Target, phosphoglycerate mutase GpmB from Calidithermus: MAPRFLYLIRHGQYETANAPDERGGGLTELGKLQAQHTAERLRWLEVRCIHHSSLRRASQTARILARGFPGVPLRPSRLLWETIPVIPPGYEAQFGDRVPEGAEEQAAQAFERYFKPAREPRLELIVAHGNLIRYFVCRALGLPPEAWLRMEMHHCGISQVVVLPDGRPHLIAHNDTGHLPYAIQTLS

Starting binder, a 65-residue minibinder: MKIVRIINLDNLEDYQDVILDTEADLKAFMKSLSIRDPDDPDPRDRLIIVFDEDGNIIDVEVQLK

Modelled complex:
């Protein structure tokens, strides 16, 4: 087995009003600019695959990134859709009826799917969402999964995890925004 | 507008739609989708159907692992 490097990227800023369908709204012009800065930041990496949520905002972000990686496969996945992966204690009233059926199982299955060692050293991008990426970071660190709400994740922020050959994940960085000018950094 | 439906051949209820707004986006997406990756952590045989905005099928491909 060999290490698998994962770059976890939150989609760019997007239109939250008047979503045209269940796939949600697309990127704003600011969101597209955020994704372009992210593509430039990642240009030197030997990316082997881009996995992404099939929600519109993540699909559009992934396609902007893919322009910098000709010949790299794209892999949409419903497992990477945004969810509320676990309700932290004391937040039941805030989230209780907003949690989709099977949300915790979806998030757990996504982690098990992607956070495993490789046959040869490889680096992959995962374009997903704020809640899910923070949950992945909690799982990677062995933290209680409900700690996800205690972290932040900017639009097009980058978190990096390496899965070692023995299957142990190590967090390299969380919510790196060094590629984004301050004026375009957004959380919502 | 085009819709690309990607269906897991092991479970036909396991599918997802990606919406492409331009012909250029569709062409680029289909090219990248068709590239094989033997160490993909999600290896599946897939049926890929392209619909126009009226729901007509305009392309069908099979992607074997």
């Amino acid at each position: 087995m060999a290490p698998r490097f994962l770059y976890l990227i939150r989609h760019g800023q997007y239109e939250t009003a008047n979503a045209p369908d269940e796939r949600g709204g697309g990127l704003t012009e600011l969101g597209k600019l955020q994704a372009q800065h992210t593509a430039e930041r990642l240009r030197w990496l030997e990316v082997r695959c881009i996995h992404h949520s099939s929600l519109r905002r993540a699909s559009q972000t992934a396609r902007i990134l893919a322009r910098g990686f000709p010949g790299v496969p794209l892999r949409p996945s419903r497992l990477l859709w945004e969810t509320i992966p676990v309700i932290p204690p004391g937040y039941e009233a805030q989230f209780g009826d907003r949690v989709p059926e099977g949300a915790e199982e979806q998030a757990a299955q996504a982690f098990e799917r992607y956070f495993k060692p490789a046959r040869e050293p490889r680096l992959e991008l995962i374009v997903a969402h704020g809640n899910l990426i923070r949950y992945f970071v909690c799982r990677a660190l062995g933290l209680p999964p409900e700690a996800w709400l205690r972290m932040e994740m900017h639009h097009c922020g980058i978190s990096q995890v390496v899965v070692l050959p023995d299957g142990r994940p190590h967090l390299i960085a969380h919510n790196d925004t060094g590629h984004l000018p301050y004026a375009i950094q957004t959380l919502s | 507008m085009k819709i690309v439906r990607i269906i897991n051949l092991d479970n036909l209820e396991d599918y997802q739609d990606v919406i492409l707004d331009t012909e250029a986006d569709l062409k680029a997406f289909m090219k990248s989708l068709s590239i094989r990756d033997p160490d993909d952590p999600d290896p599946r045989d897939r049926l890929i159907i392209v619909f126009d905005e009226d729901g007509n099928i305009i392309d069908v491909e099979v992607q074997l692992k």

The site on GpmB was rich in arginine. It included a strand running from Leu74 to Ser77, the loop residues Arg23, Ser54 and Arg78, and the helical residues Arg56, Gln60, Arg63 and Arg113. The binder met this surface mainly with its second strand, its first helix and the acidic loop that followed. All structures and binding effects described here were computed, not measured. Each design was compared with the parent sequence, meaning the best one found up to that point.

## Design 1: D39E

The D39E mutation left predicted binding about the same. In the binder's acidic loop, Asp39 had formed a salt bridge with the target's Arg4, hydrogen-bonded to the Arg119 backbone and rested against Arg119 and Arg122. The longer glutamate kept these contacts, although in a different binding pose, and came near the target's like-charged Glu124. The parent sequence was kept.

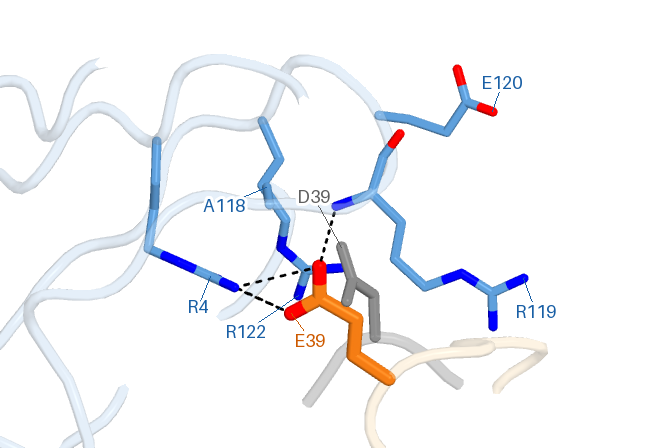
The D39E mutation near Arg4, Arg119 and Arg122, with the old side chain in gray, the new one in orange and target residues in blue. Each close-up shows one of several predicted models, with close polar atoms joined by dashes; a bond that most other predictions lack is treated as absent in the text.

## Design 2: P38Q

With P38Q, the prediction was essentially unchanged. Pro38, in the same binder loop, had made no lasting contact with the target. Glutamine gained a hydrogen bond from its backbone to the target's Arg119, but this brought no clear benefit, and the mutation was dropped.

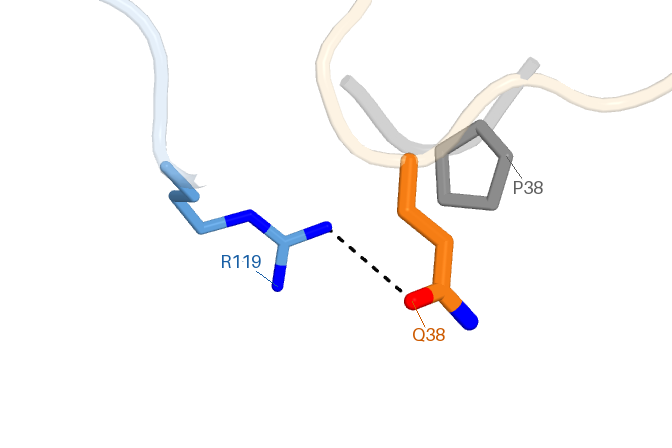
The P38Q mutation beside the target's Arg119.

## Design 3: D42N

D42N was expected to reduce affinity. Binder Asp42 had lain against the target's Arg113 and formed a salt bridge with it, whereas the variant could not be placed reliably on the target. Asparagine is nearly the same size as aspartate but neutral, so the lost charge was the likely cause. Asp42 stayed.

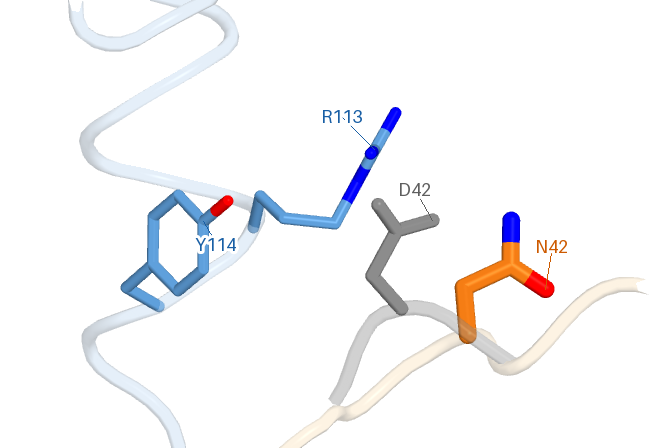
D42N, overlaid on the parent's pose, with the target's Arg113 and Tyr114.

## Design 4: I6K, D37E and D39N

The combination of I6K, D37E and D39N came out behind in the prediction and was discarded. Ile6, on the binder's first strand, had touched the target's Pro76, while Asp37 and Asp39 had paired with Arg122 and Arg4, respectively. The mutations put a charge at a nonpolar contact, lengthened one acid and neutralized another. No dependable pose emerged, and the loss could not be assigned to any one change.

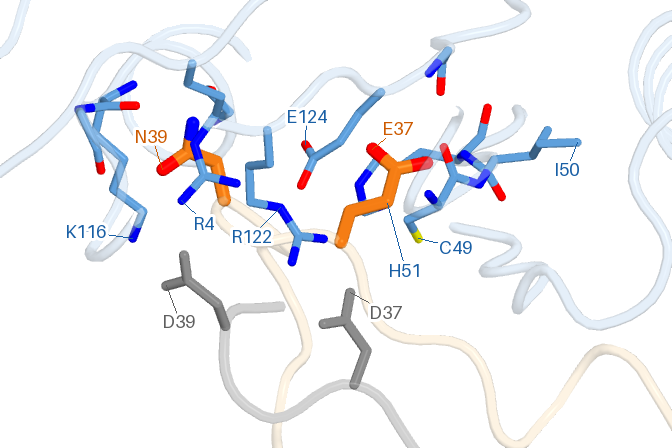
D37E and D39N, overlaid on the parent's pose, near target residues including Arg4, Arg122 and Glu124.

## Design 5: Q16K, I19S and P41E

Predicted binding was weaker when Q16K, I19S and P41E were introduced together. On the binder's second strand, Gln16 had hydrogen-bonded to the target backbone at Ser77 and Arg78, and Ile19 had leaned on Arg23 and Arg56. Pro41, in the loop, had sat against the target's His51 and Tyr114. The variant's position on the target was uncertain. Lysine near Arg78 may have been repelled, but losing either nonpolar side chain could also have mattered. None was kept.

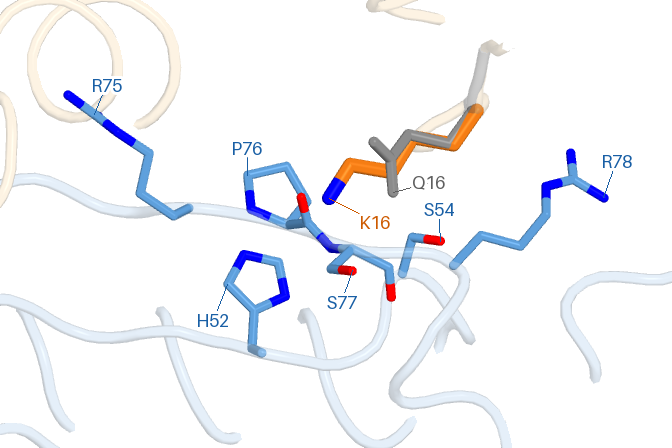
Q16K, overlaid on the parent's pose, with the target's Ser54, Pro76, Ser77 and Arg78.

## Design 6: Y15G, D25E and D42E

Together, Y15G, D25E and D42E were expected to reduce affinity, and the parent sequence remained. Binder Tyr15 had hydrogen-bonded through its backbone to the target's Arg78, and Asp25, in the first helix, had only grazed Arg63 and Arg67. The variant gave no trustworthy pose. Glycine may have loosened the strand, or the longer Glu42 may have fitted Arg113 poorly despite keeping its charge, but these effects were not separated.

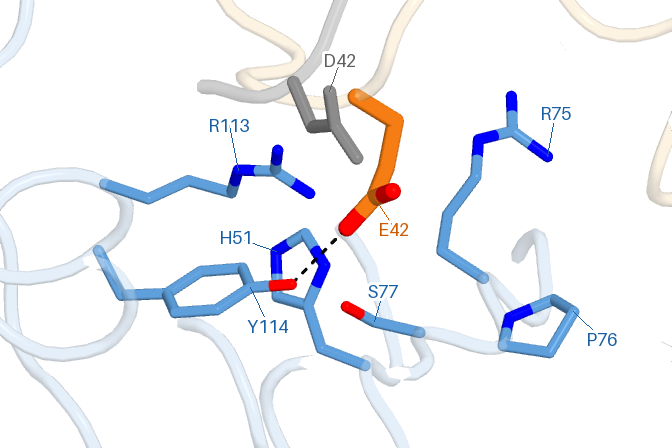
The D42E mutation with target residues including Arg113 and Tyr114.

## Design 7: D21E

D21E made little difference to predicted binding. Asp21, in the loop after the binder's second strand, had scarcely reached the target's Gln60. Glutamate extended far enough to hydrogen-bond to Gln60 and form a salt bridge with Arg63, while binder Ile35 lost contact with the target's Val72. The gains and the loss may have offset each other, and Asp21 was retained.

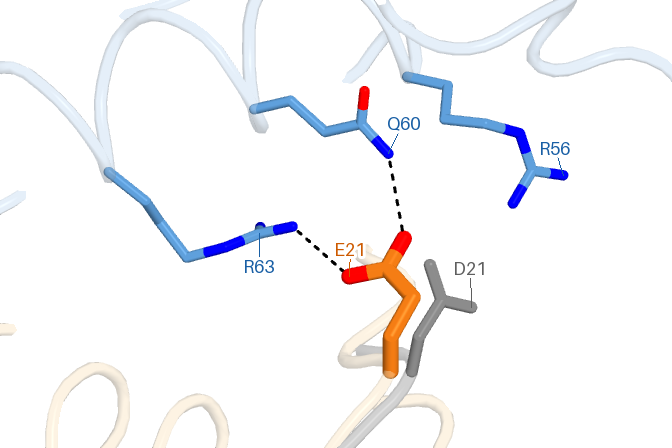
The D21E mutation with the target's Arg56, Gln60 and Arg63.

## Design 8: L20I

Predicted binding was stronger with L20I. Both the old and the new side chain, on the binder's second strand, lay against the target's Arg63, so the contacts did not explain the gain. Isoleucine branches at its beta carbon and generally suits strands, which may have steadied this segment. This design became the parent sequence.

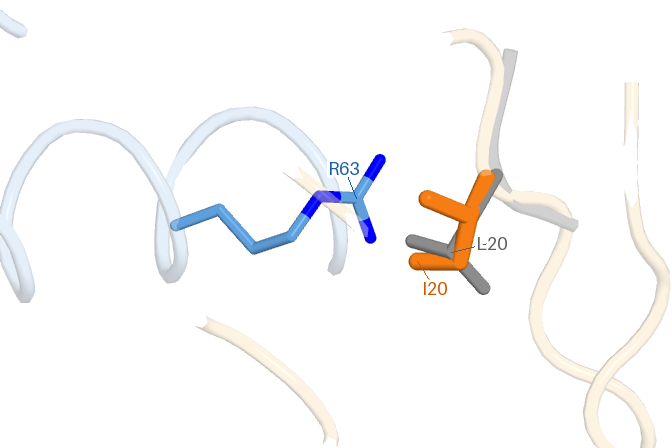
The L20I mutation beside the target's Arg63.

## Design 9: Q16D

Q16D came out far ahead in the prediction. In the parent, binder Gln16 had touched the target's Ser54, Pro76 and Ser77, with hydrogen bonds to Ser54 and to the backbone of Ser77 and Arg78. Aspartate gave up the bond to Ser77, kept the others and now also nestled against Arg78. A short, negatively charged hydrogen-bond acceptor probably suited this polar spot in a positively charged surface, although no salt bridge appeared. Q16D joined L20I in the parent sequence.

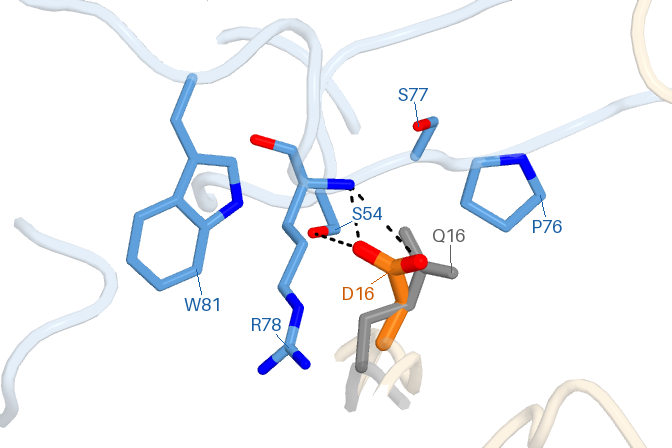
The Q16D mutation with the target's Ser54, Pro76, Ser77, Arg78 and Trp81.

## Design 10: I57V

The I57V design finished about level with its parent in the prediction. Neither residue at this binder loop position made a persistent contact with the target, consistent with the small effect of removing a methyl group. The mutation was not carried forward.

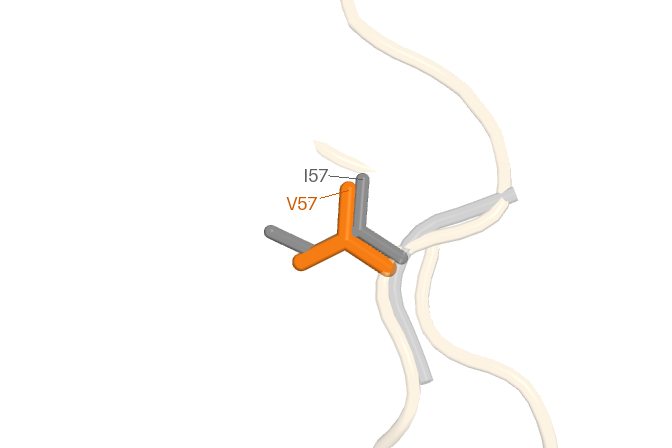
The I57V mutation, with no target residue close enough to be drawn.

## Design 11: L64K

For L64K, predicted binding was weaker. Position 64 lay near the binder's C terminus, and neither leucine nor lysine engaged the target steadily. Binder Asp16 lost its contact with the target's Pro76, so the effect may have been indirect, perhaps through the fold or the added positive charge. Leu64 was kept.

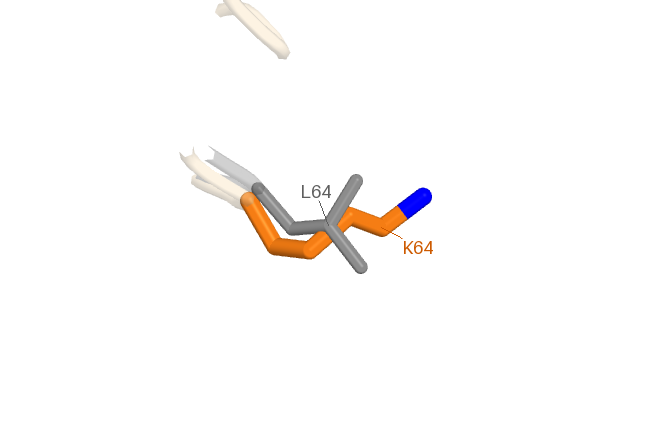
The L64K mutation, with no target residue near enough to be shown.

## Design 12: D25E

On its own, D25E had no appreciable effect on predicted affinity. In the current parent, binder Asp25 had formed a salt bridge with the target's Arg67, whereas glutamate only brushed Arg63 and Arg67. That bridge therefore seemed to contribute little. The parent sequence was unchanged.

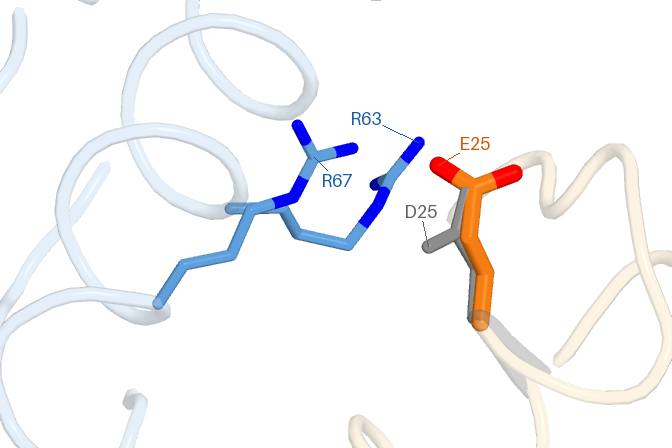
The D25E mutation with the target's Arg63 and Arg67.

## Design 13: R44A

R44A came out behind in the prediction. Arg44, in the binder's acidic loop, had sat close to the target's Arg113, and alanine removed this apparent repulsion without making a contact of its own. Elsewhere, binder Asp16 gained a salt bridge with the target's Arg23 but no longer rested against Ser54, Pro76 or Ser77. Arg44 may have helped to hold the binder's shape or orientation, and it was retained.

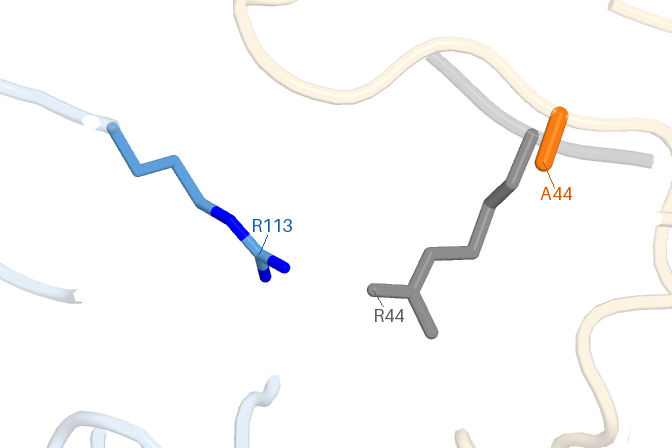
The R44A mutation beside the target's Arg113.

## Design 14: D39E

Introduced into the current parent, D39E left predicted binding much as it was. Binder Asp39 had paired with the target's Arg4 and hydrogen-bonded to the Arg119 backbone. Glutamate traded these for a salt bridge with Arg119 and approached the like-charged Glu120. As in design 1, either acid seemed acceptable here, and Asp39 stayed.

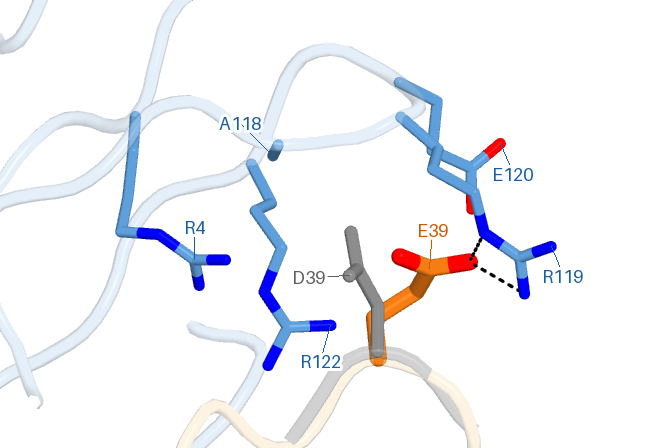
The D39E mutation with the target's Arg4, Ala118, Arg119, Glu120 and Arg122.

## Design 15: D25E, S32A and P43E

The set D25E, S32A and P43E was expected to enhance affinity. Binder Glu25 formed a salt bridge with the target's Arg63 in place of Arg67. Ala32, in the first helix, preserved the serine's contact and backbone-to-backbone hydrogen bond with the target's Leu74. Pro43 had made no steady contact, but Glu43 paired with the target's Arg75. Binder Asp21 also gained a hydrogen bond to Gln60, and Asp39 switched from Arg4 to Arg48.

The new pairing with Arg75 and alanine's preference for helices were both plausible contributors. D25E alone had been neutral, but neither of the other mutations was tested separately. All three entered the parent sequence.

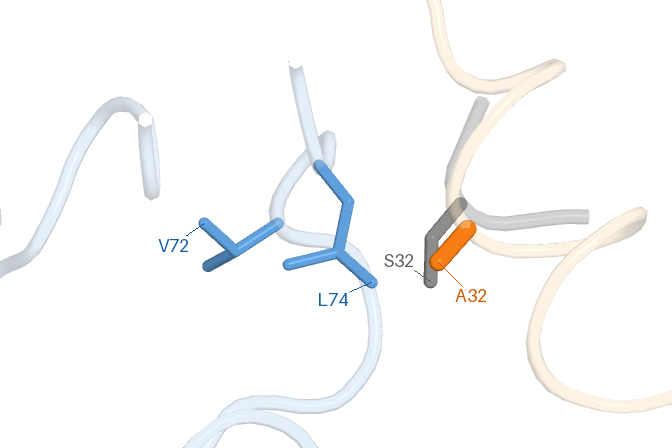
The S32A mutation with the target's Val72 and Leu74.

## Design 16: D16Y

D16Y made predicted binding far weaker. Binder Asp16 had hydrogen-bonded to the target's Ser54 and the Arg78 backbone, but with tyrosine no reliable pose was found. The bulky, uncharged ring probably fitted this polar spot poorly, even with its hydroxyl group. The mutation was rejected.

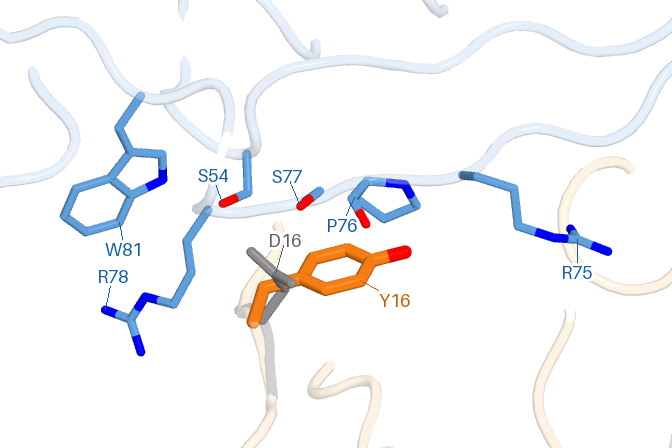
D16Y, overlaid on the parent's pose, with the target's Ser54, Ser77, Arg78 and Trp81.

## Design 17: D16F

With D16F, the design fell far behind in the prediction. Phenylalanine lay against the target's Ser54, Pro76, Ser77 and Arg78, but could not make aspartate's hydrogen bonds. Binder Leu33 gained contact with Pro76, while Ile19 lost its backbone hydrogen bond to Arg63. Nonpolar contact apparently could not replace aspartate's polar interactions, and Asp16 was retained.

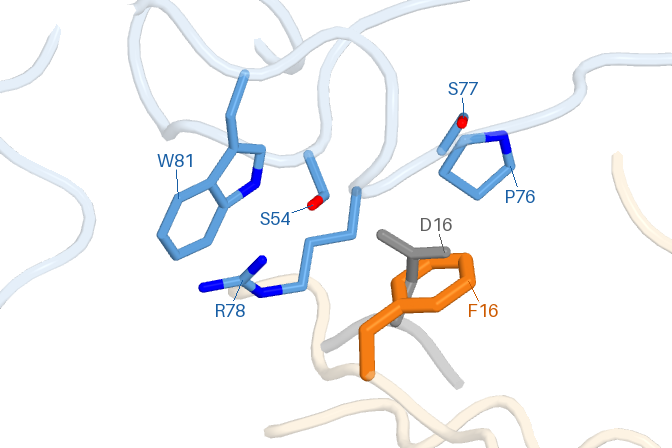
The D16F mutation with the target's Ser54, Pro76, Ser77, Arg78 and Trp81.

## The final design and the target's preferences

Design 15 was the best overall, carrying Q16D, L20I, D25E, S32A and P43E. Its interface was modelled with confidence, and its predicted binding was far stronger than that of the starting binder.

Final sequence: MKIVRIINLDNLEDYDDVIIDTEAELKAFMKALSIRDPDDPDERDRLIIVFDEDGNIIDVEVQLK

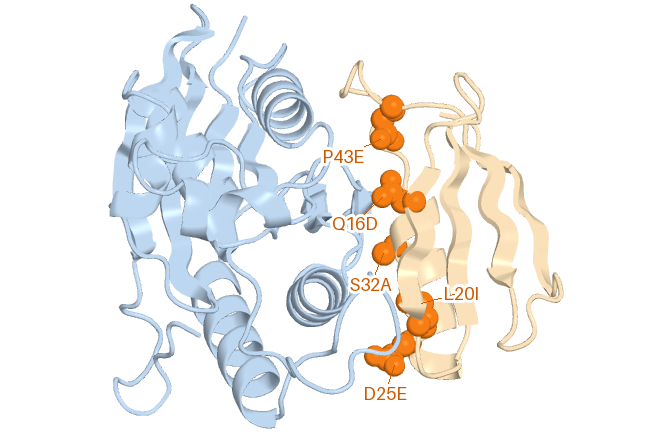
The final complex, with the target in pale blue, the binder in pale orange and side chains that differ from the start as orange spheres.

The predictions favored, above all, a short acid at binder position 16, hydrogen-bonded to the target's Ser54 and Arg78 backbone. They also preferred isoleucine to leucine at position 20, against Arg63. Nonpolar side chains lined the middle of the modelled interface: binder Ile6 and Val18 met Pro76, Phe29 and Ala32 met Leu74, and Ile35 covered Gly71 to Pro73. The binder backbone at positions 32, 33 and 35 hydrogen-bonded to the target's Leu74 and Arg75.

Around this center, the favored design set acids against the target's arginines, including Asp17 with Arg23, Glu25 with Arg63, Asp42 with Arg113 and Glu43 with Arg75. An extra salt bridge did not guarantee a predicted gain, however, and positions 21, 25 and 39 tolerated either acid. The predictions argued against aromatic rings at position 16, a neutral amide at 42, alanine in place of Arg44 and lysine in place of Leu64.